Nanobody mutations against a metal ABC transporter ATPase

The target is a metal ABC transporter ATPase from an unclassified Paraburkholderia, possibly a single domain of it: MQIVYLGFAGTSQIEAEAASQLVRLERFSRSIAGCDLVIESVHAALPDHRANMPPGDARGRLFEARLDLIMRSGELVPIKRCVDANAQAAIQAAFNSAEEQLACNPVRSRS

The starting nanobody, numbered sequentially rather than by an antibody convention, is: QVQLQESGGGLVQPGGSLRLSCAASGTDVRYNAMGWYRQAPGKERELVASITSSGYTNYAESVEGRFTISRDNVKNTLYLQMNSLKPEDTAMYYCRDLYYDSWGQGTQVTVSS

Predicted structure:
């Protein structure tokens, strides 16, 4: 798994969380070739004031986790983006969604 | 609403080159997984090239080494550079935003002497 950080520096805690969450996908290894994770620092305070945005940290900073599954068929499956004031929580939510999607729809290769 | 408009197709001789463009609106090509697909007459649509949110690229075996997917964040445009074109590359080519599952209308590529 490759992890890309945008707008902030990654930490060993974030790396450890991503590695821990990746273990949950091992049971799907016959359909998944890999995944890519992007964590981006974003600002909650920007002007839309959307009612459903999670609250930011004290600086108004949020983290968006973007998880793309790379299927053995060659297809990409992007996972619903997850945003949280805590980067590790955003990662966990993205992998929760990936596991749910893979469990509910076991078709992983198209022939 | 996502809108994708392909361009750059046409008639070209074997061994020639074309660059396809996919101008996007309602989406940000920098952040979304994107792909190029093609469909020859009587065949199923197939993946040609894809790019993940992180920028990792993948290619169909039949085009690897000849085609290059890329994007221009300023123009909000996805590209497919096609080199060393062969008659079997003849198809309608489609741009797809994989996050929103949206398709362009396609651009025809015809490789013939």
């Amino acid at each position: 798994m490759q992890i890309v950080y945008l707008g902030f520096a990654g930490t060993s805690q974030i790396e450890a969380e991503a590695a821990s969450q990746l273990v949950r996908l091992e049971r799907f290894s016959r359909s998944i070739a890999g995944c890519d994770l992007v964590i981006e620092s974003v600002h909650a305070a920007l002007p839309d004031h959307r009612a459903n945005m999670p609250p930011g940290d004290a600086r108004g900073r949020l983290f968006e986790a973007r998880l793309d599954l790379i299927m053995r068929s060659g297809e990409l499956v992007p996972i619903k983006r997850c945003v949280d004031a805590n980067a590790q929580a955003a990662i966990q939510a993205a992998f929760n969604s990936a596991e749910e999607q893979l469990a509910c729809n076991p078709v992983r290769s198209r022939s | 609403q996502v809108q994708l408009q392909e361009s750059g197709g046409g008639l070209v001789q074997p061994g020639g080159s074309l660059r396809l463009s996919c101008a996007a609106s309602g989406t940000d090509v920098r952040y979304n997984a994107m792909g190029w697909y093609r469909q020859a007459p009587g065949k199923e649509r197939e993946l040609v090239a894809s790019i993940t949110s992180s920028g990792y690229t993948n290619y169909a075996e039949s085009v690897e080494g000849r085609f290059t997917i890329s994007r221009d964040n300023v123009k909000n445009t996805l590209y497919l550079q096609m080199n060393s074109l062969k008659p079997e590359d003849t198809a309608m080519y489609y741009c797809r935003d994989l996050y929103y599952d949206s398709w362009g209308q396609g651009t025809q590529v015809t490789v013939s002497s």

All structures and outcomes here are computed predictions, and none has been checked by experiment.

1. What happens when the starting nanobody's CDR1 loop takes valine 29 to isoleucine, asparagine 32 to leucine and alanine 33 to proline? The candidate is predicted to bind worse, so the start remains the reference. Pro33 fits against the target's Asp68, Leu76 and Pro78, where alanine made little contact. But Leu32 cannot keep asparagine's hydrogen bond to the target's Arg81, and the binder's Tyr31 stops leaning on Arg66. These losses may outweigh the new packing. Position 29 makes no steady contact either way.

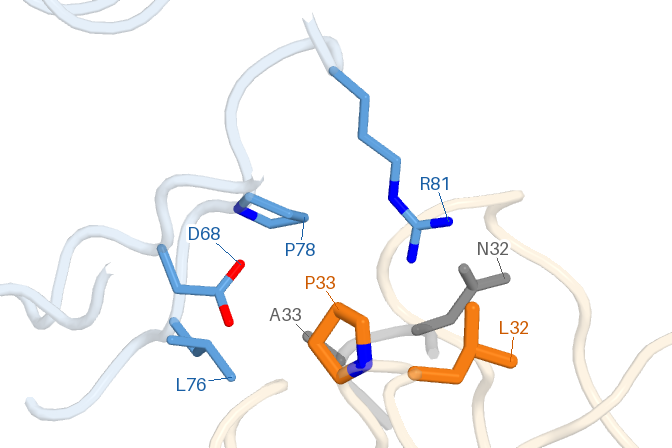
Alanine 33 to proline and asparagine 32 to leucine, with old side chains gray, new ones orange, and the target's Asp68, Leu76, Pro78 and Arg81 blue. Throughout, dashed lines are the polar contacts of just the one model drawn; the discussion ignores those that don't recur across predictions.

2. Suppose alanine 33 to proline comes instead with tyrosine 56 to leucine and asparagine 58 to tyrosine, both in CDR2? This candidate is predicted to bind better and becomes the reference, with all three mutations. Pro33 again meets the target's Asp68 and Pro78. Position 56 moves from the target's Ile70 to Gln2, while Tyr58 lays its ring against Gly74 in place of asparagine's hydrogen bond to that backbone. Glycine leaves room for a flat ring, which may help, though no single mutation can claim the gain.

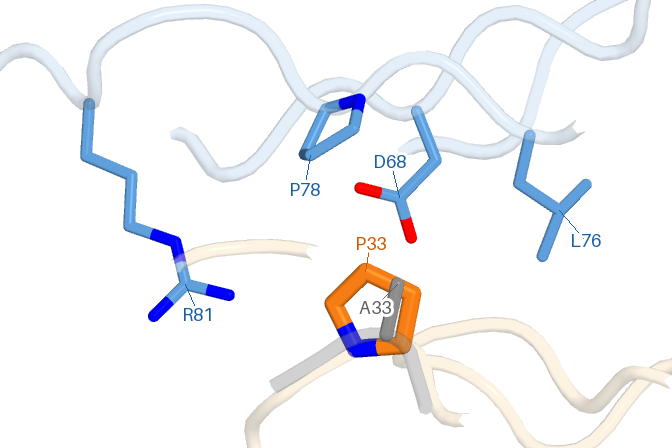
Alanine 33 to proline beside the target's Asp68, Leu76, Pro78 and Arg81.

3. What about aspartate 28 to threonine, threonine 52 to serine and leucine 98 to arginine? Binding is predicted to be better, and all three pass into the new reference. In CDR3, Arg98 keeps leucine's contacts with the target's Leu76 and Pro78, adding a salt bridge to Glu75 and a hydrogen bond to the Leu76 backbone. Its long stem and charged tip plausibly suit a greasy patch beside an acid. Ser52 retains the hydrogen bond to the target's Asp36, and position 28 stays out of steady contact. The binder's Tyr31 gains contact with the target's Val4 and Arg66, as CDR1 gives up its hydrogen bonds to Arg81.

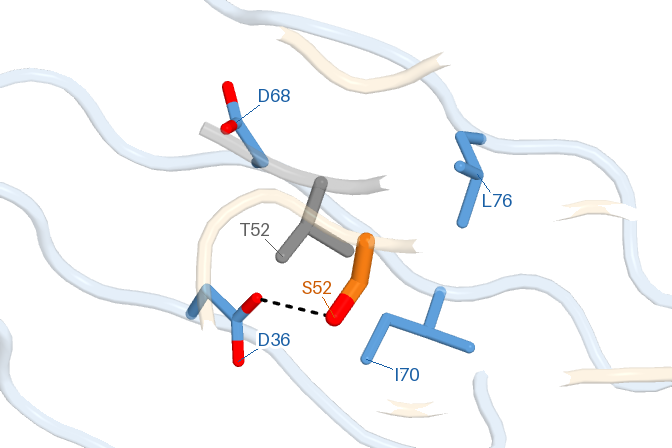
Threonine 52 to serine among the target's Asp36, Asp68, Ile70 and Leu76.

4. How does the reference respond to tyrosine 31 to lysine, methionine 34 to glycine and serine 50 to asparagine? The candidate is predicted to bind far worse. Lys31 still reaches the target's Leu6 but loses tyrosine's contact with Val4 and its backbone hydrogen bond to Arg66. The binder's Arg30 pairs with the target's Glu40 but also approaches the like-charged Arg66. Asn50 preserves serine's contacts. Position 34 only grazes the target, so any harm from glycine might come from loosening the nanobody's own core.

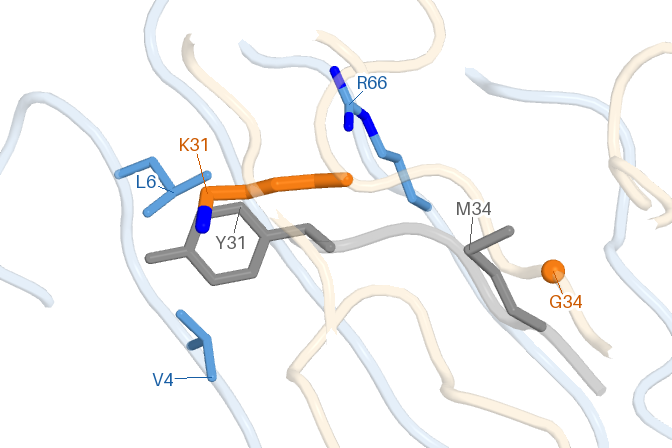
Tyrosine 31 to lysine and methionine 34 to glycine, with the target's Val4, Leu6 and Arg66.

5. Where do tyrosine 31 to isoleucine, proline 33 to arginine and serine 52 to lysine lead? Far worse binding is predicted, and the candidate cannot be placed reliably on the target. In the reference, Pro33 sits against the target's Asp68 and Leu76, and Ser52 bonds to Asp36. Positive charges might seem attractive near those acids, but long side chains probably do not fit where such compact ones sit.

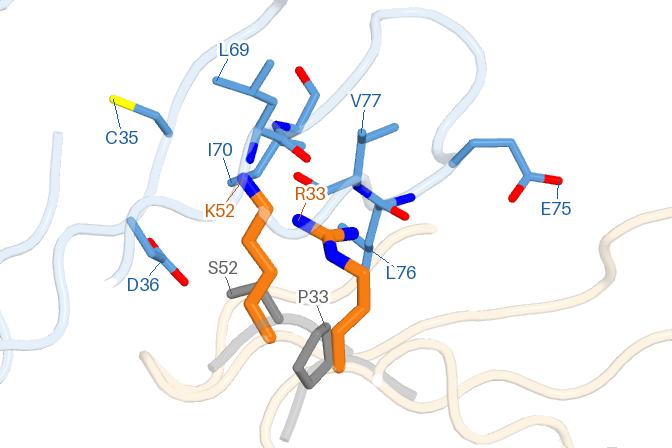
Proline 33 to arginine and serine 52 to lysine, laid onto the reference's pose near the target's Asp36, Ile70, Glu75 and Leu76.

6. And if proline 33 to arginine is joined by asparagine 32 to aspartate and tyrosine 99 to isoleucine? This one is also predicted to bind far worse, with no dependable bound arrangement. The reference's Asn32 only brushes the target's Arg66, but Tyr99 rests against Arg66 and Arg81 and hydrogen-bonds to the latter. Isoleucine lacks both the ring and the hydroxyl that suit arginine neighbours. Crowding at position 33 is again a suspect, though it is not isolated.

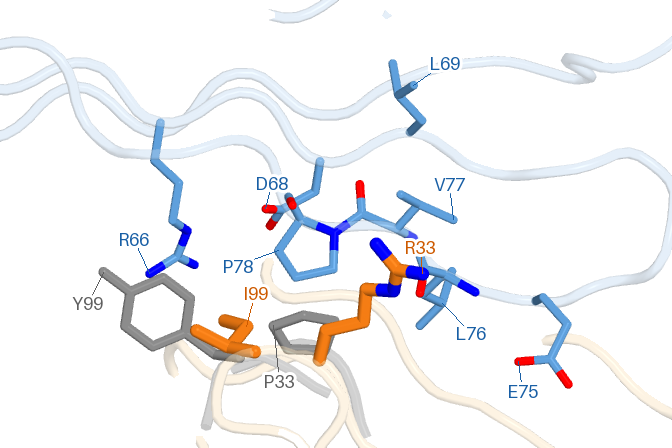
Proline 33 to arginine and tyrosine 99 to isoleucine, overlaid on the reference's pose near the target's Arg66, Asp68, Leu76 and Pro78.

7. What comes of serine 50 to aspartate, leucine 56 to isoleucine and tyrosine 58 to isoleucine, all in CDR2? The prediction is far worse binding, with the candidate's position left uncertain. The reference's Ser50 bonds to the backbone of the target's Gly74 and touches Leu76, an awkward setting for a negative charge, especially near Glu75. Tyr58 covers the target's Ser73 and Gly74 and bonds to the Ser73 backbone, a role isoleucine is unlikely to fill. Leu56 has little contact to lose.

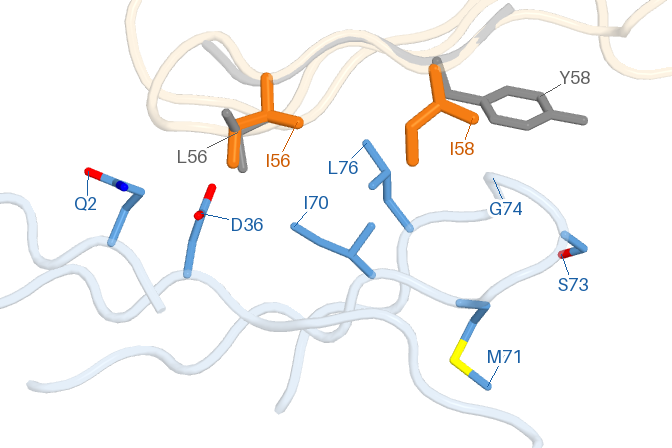
Tyrosine 58 to isoleucine and leucine 56 to isoleucine, set on the reference's pose by the target's Gln2, Ile70, Ser73 and Gly74.

8. How do tyrosine 31 to threonine, tyrosine 58 to serine and arginine 96 to tryptophan fare? They give a candidate predicted to bind far worse, for which no trustworthy complex emerges. Threonine and serine keep a hydroxyl but lack the reach of the rings that cover the target's Val4 and Leu6 on one side and Ser73 and Gly74 on the other. The binder's Arg96 scarcely meets the target's Glu75, though a bulky replacement could disturb CDR3.

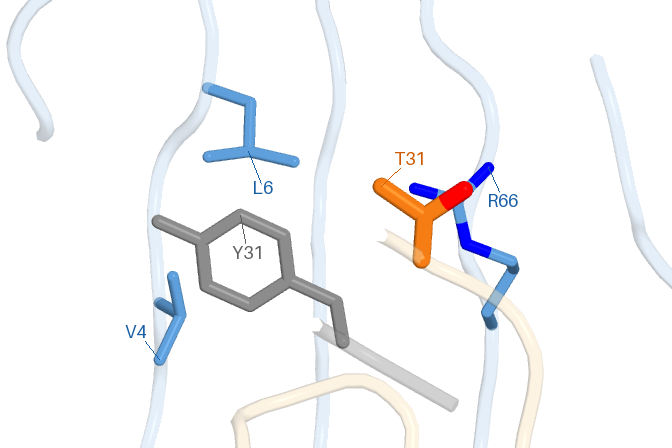
Tyrosine 31 to threonine beside the target's Val4, Leu6 and Arg66.

9. What is the effect of serine 52 to lysine, serine 53 to aspartate and tyrosine 58 to phenylalanine? Predicted binding is far worse, and the model settles on no convincing placement. The reference's Ser52 and Ser53 hydrogen-bond with the target's Asp36, and Ser53 also with Arg66 and Asp68. Lysine may crowd this network, while aspartate would bring negative charge close to the target's acids. Phenylalanine removes the hydroxyl from the ring beside the target's Ser73.

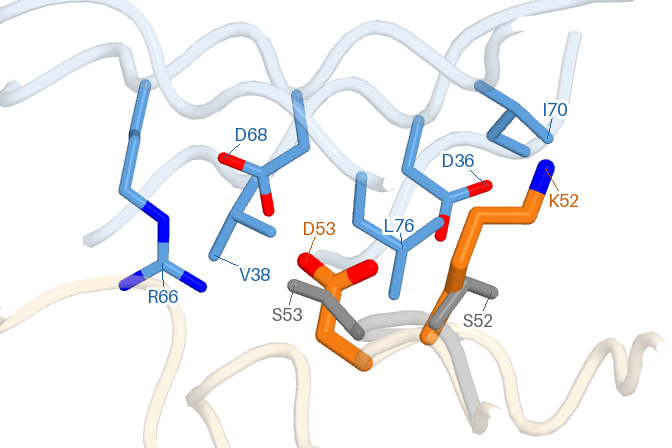
Serine 52 to lysine and serine 53 to aspartate, superimposed on the reference's pose near the target's Asp36, Arg66 and Asp68.

10. What follows from proline 33 to asparagine, serine 50 to threonine and tyrosine 58 to methionine? The candidate is predicted to bind far worse and has no reliable docked position. It gives up proline's rigid ring against the target's Asp68 and Leu76, adds a branch beside Gly74, and puts a flexible chain where tyrosine covered Ser73 and Gly74. Shape may matter here, but the contacts cannot say which change costs most.

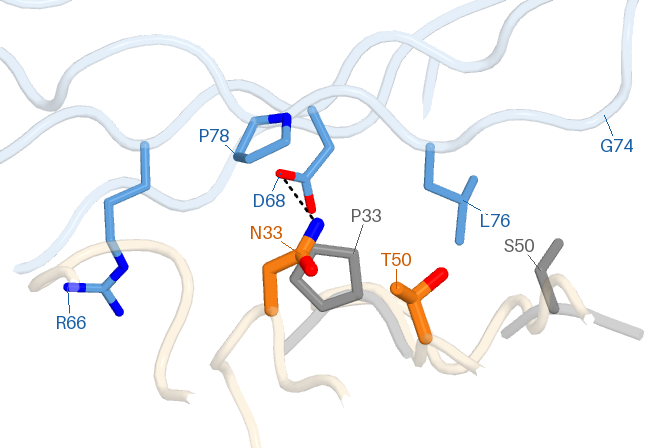
Proline 33 to asparagine and serine 50 to threonine, with the target's Asp68, Gly74, Leu76 and Pro78.

11. What do tyrosine 31 to tryptophan, serine 50 to tyrosine and arginine 96 to asparagine do? Together they are predicted to make binding far worse, leaving the complex poorly defined. Tryptophan stays aromatic but needs more room by the target's Val4 and Leu6. Tyrosine is much larger than the serine tucked against the target's Gly74 and Leu76, so crowding is a reasonable guess. Asn96 also removes a positive charge near the target's Glu75.

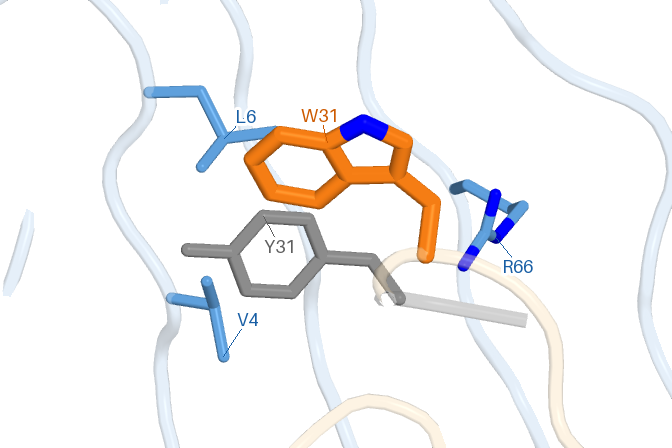
Tyrosine 31 to tryptophan, placed on the reference's pose beside the target's Val4, Leu6 and Arg66.

12. What should we expect from tyrosine 31 to phenylalanine, serine 53 to threonine and serine 54 to alanine? The nanobody is predicted to bind worse. Phe31 leaves the target's Val4 and Leu6, and its backbone bonds to Arg81 instead of Arg66. Thr53 touches the target's Val38 and still bonds to Asp68, but no longer to Asp36 or Arg66. Ala54 merely rests against Asp36, where serine made hydrogen bonds. Even these conservative changes appear to unsettle the polar network.

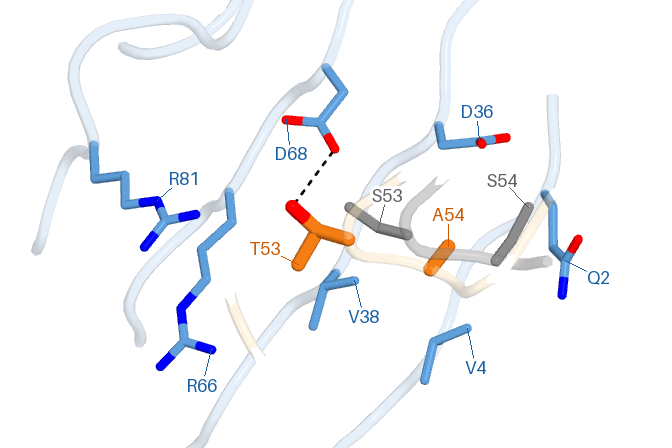
Serine 53 to threonine and serine 54 to alanine among the target's Asp36, Val38, Arg66 and Asp68.

13. How does a candidate with proline 33 to lysine, serine 54 to tyrosine and arginine 98 to tyrosine compare? It is predicted to bind far worse, and no credible binding geometry appears. Larger side chains replace the compact residues next to the target's Asp68 and Asp36, where space is probably short. Tyr98 also cannot form arginine's salt bridge with the target's Glu75.

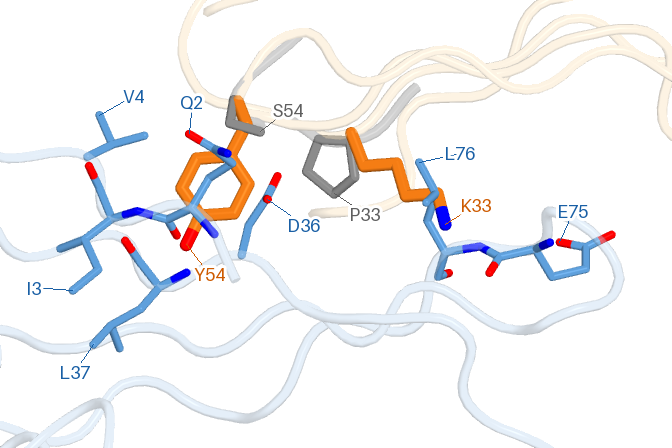
Serine 54 to tyrosine and proline 33 to lysine, laid over the reference's pose near the target's Gln2, Val4, Asp36 and Leu76.

14. What results from tyrosine 58 to phenylalanine, arginine 98 to leucine and tyrosine 99 to lysine? Worse binding is predicted. Phe58 still covers the target's Gly74 but loses Ser73. Leu98 keeps the nonpolar contacts with the target's Leu76 and Pro78, without the salt bridge or backbone hydrogen bond. Lys99 brings a positive charge close to the target's Arg66 and Arg81. Much of the packing survives, which suggests that the cost lies in lost polar bonds and repulsion.

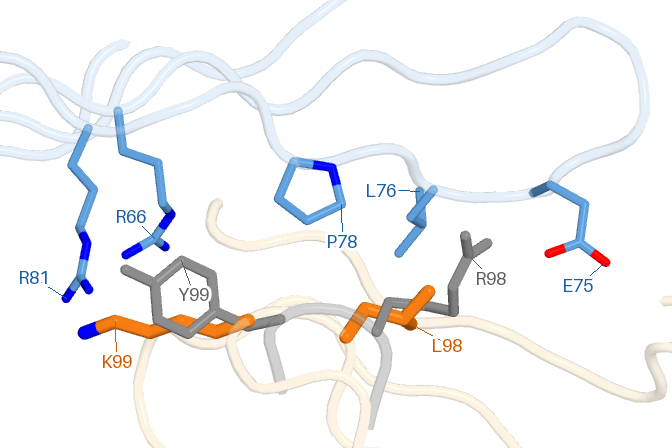
Tyrosine 99 to lysine and arginine 98 to leucine beside the target's Arg66, Glu75, Leu76, Pro78 and Arg81.

15. What happens with serine 53 to glycine, leucine 56 to histidine and tyrosine 99 to alanine? The candidate is predicted to bind far worse. Gly53 is left with only a backbone hydrogen bond to the target's Asp68, and Ala99 hardly reaches Arg81, abandoning tyrosine's broad contact with the target's arginines. The framework's Tyr37 also loses its packing against the target's Glu75. His56 gains contact with the target's Ile70, apparently too little to compensate.

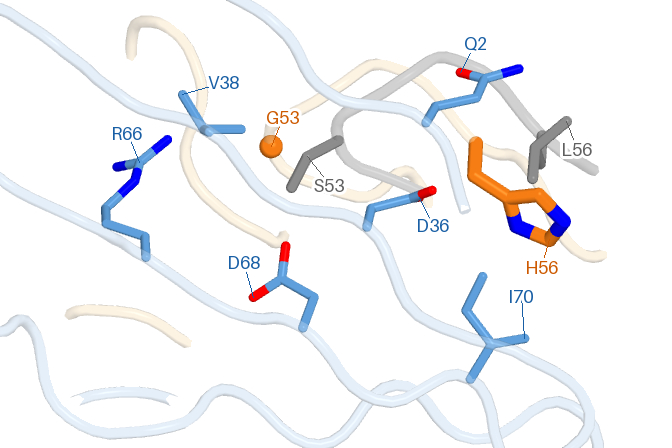
Serine 53 to glycine and leucine 56 to histidine, with the target's Asp36, Arg66, Asp68 and Ile70.

16. What about arginine 96 to lysine, arginine 98 to lysine and tyrosine 100 to asparagine in CDR3? This candidate is predicted to bind worse. Lys98 keeps the salt bridge to the target's Glu75 and the contacts with Leu76 and Pro78, but not the hydrogen bond to the Leu76 backbone. Positions 96 and 100 lose only faint contacts. The binder's Ser50 and Leu47 let go of the target's Gly74, while Asn32 regains its bond to Arg81. Charge alone may not replace arginine's broader hydrogen-bonding tip, although the other mutations could contribute.

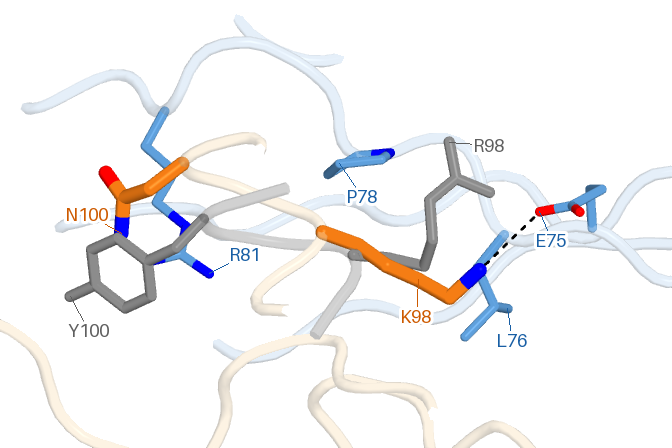
Arginine 98 to lysine and tyrosine 100 to asparagine near the target's Glu75, Leu76, Pro78 and Arg81.

The best design is candidate 3, which differs from the start by Thr28, Pro33, Ser52, Leu56, Tyr58 and Arg98. It is predicted to bind far better than the start, with moderate confidence in the modelled interface. Its sequence is: QVQLQESGGGLVQPGGSLRLSCAASGTTVRYNPMGWYRQAPGKERELVASISSSGLTYYAESVEGRFTISRDNVKNTLYLQMNSLKPEDTAMYYCRDRYYDSWGQGTQVTVSS

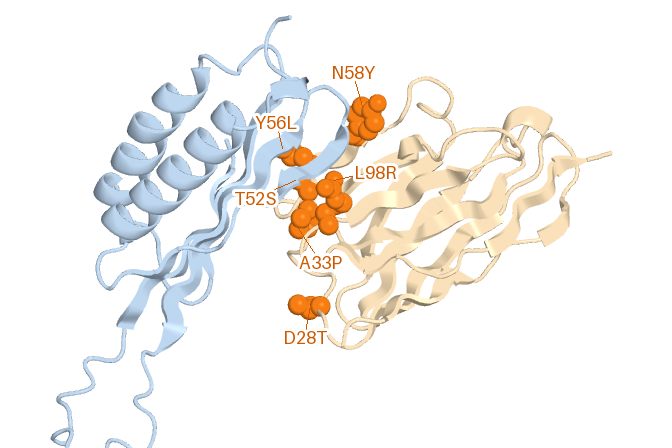
The final complex, with the target pale blue, the binder pale orange and the side chains that differ from the start as orange spheres.

What does this target want from a binder? Since the mutations come in groups, each preference is an inference. The predictions favor compact residues against its strands: proline at binder position 33 by Asp68 and Leu76, serine at 50 by Gly74, and serines at 52, 53 and 54 to hydrogen-bond around Asp36, Arg66 and Asp68. They favor binder tyrosines at 31 over the target's Val4 and Leu6, at 58 over Ser73 and Gly74, and at 99 against Arg66 and Arg81. Arginine suits binder position 98, lying along the target's Leu76 and Pro78 while pairing with Glu75, which the framework's Tyr37 and Leu47 also contact. The predictions discourage long or bulky side chains at the compact positions, acids near the target's acids, positive charge beside its arginines, and the loss of the rings and hydroxyls that make these contacts.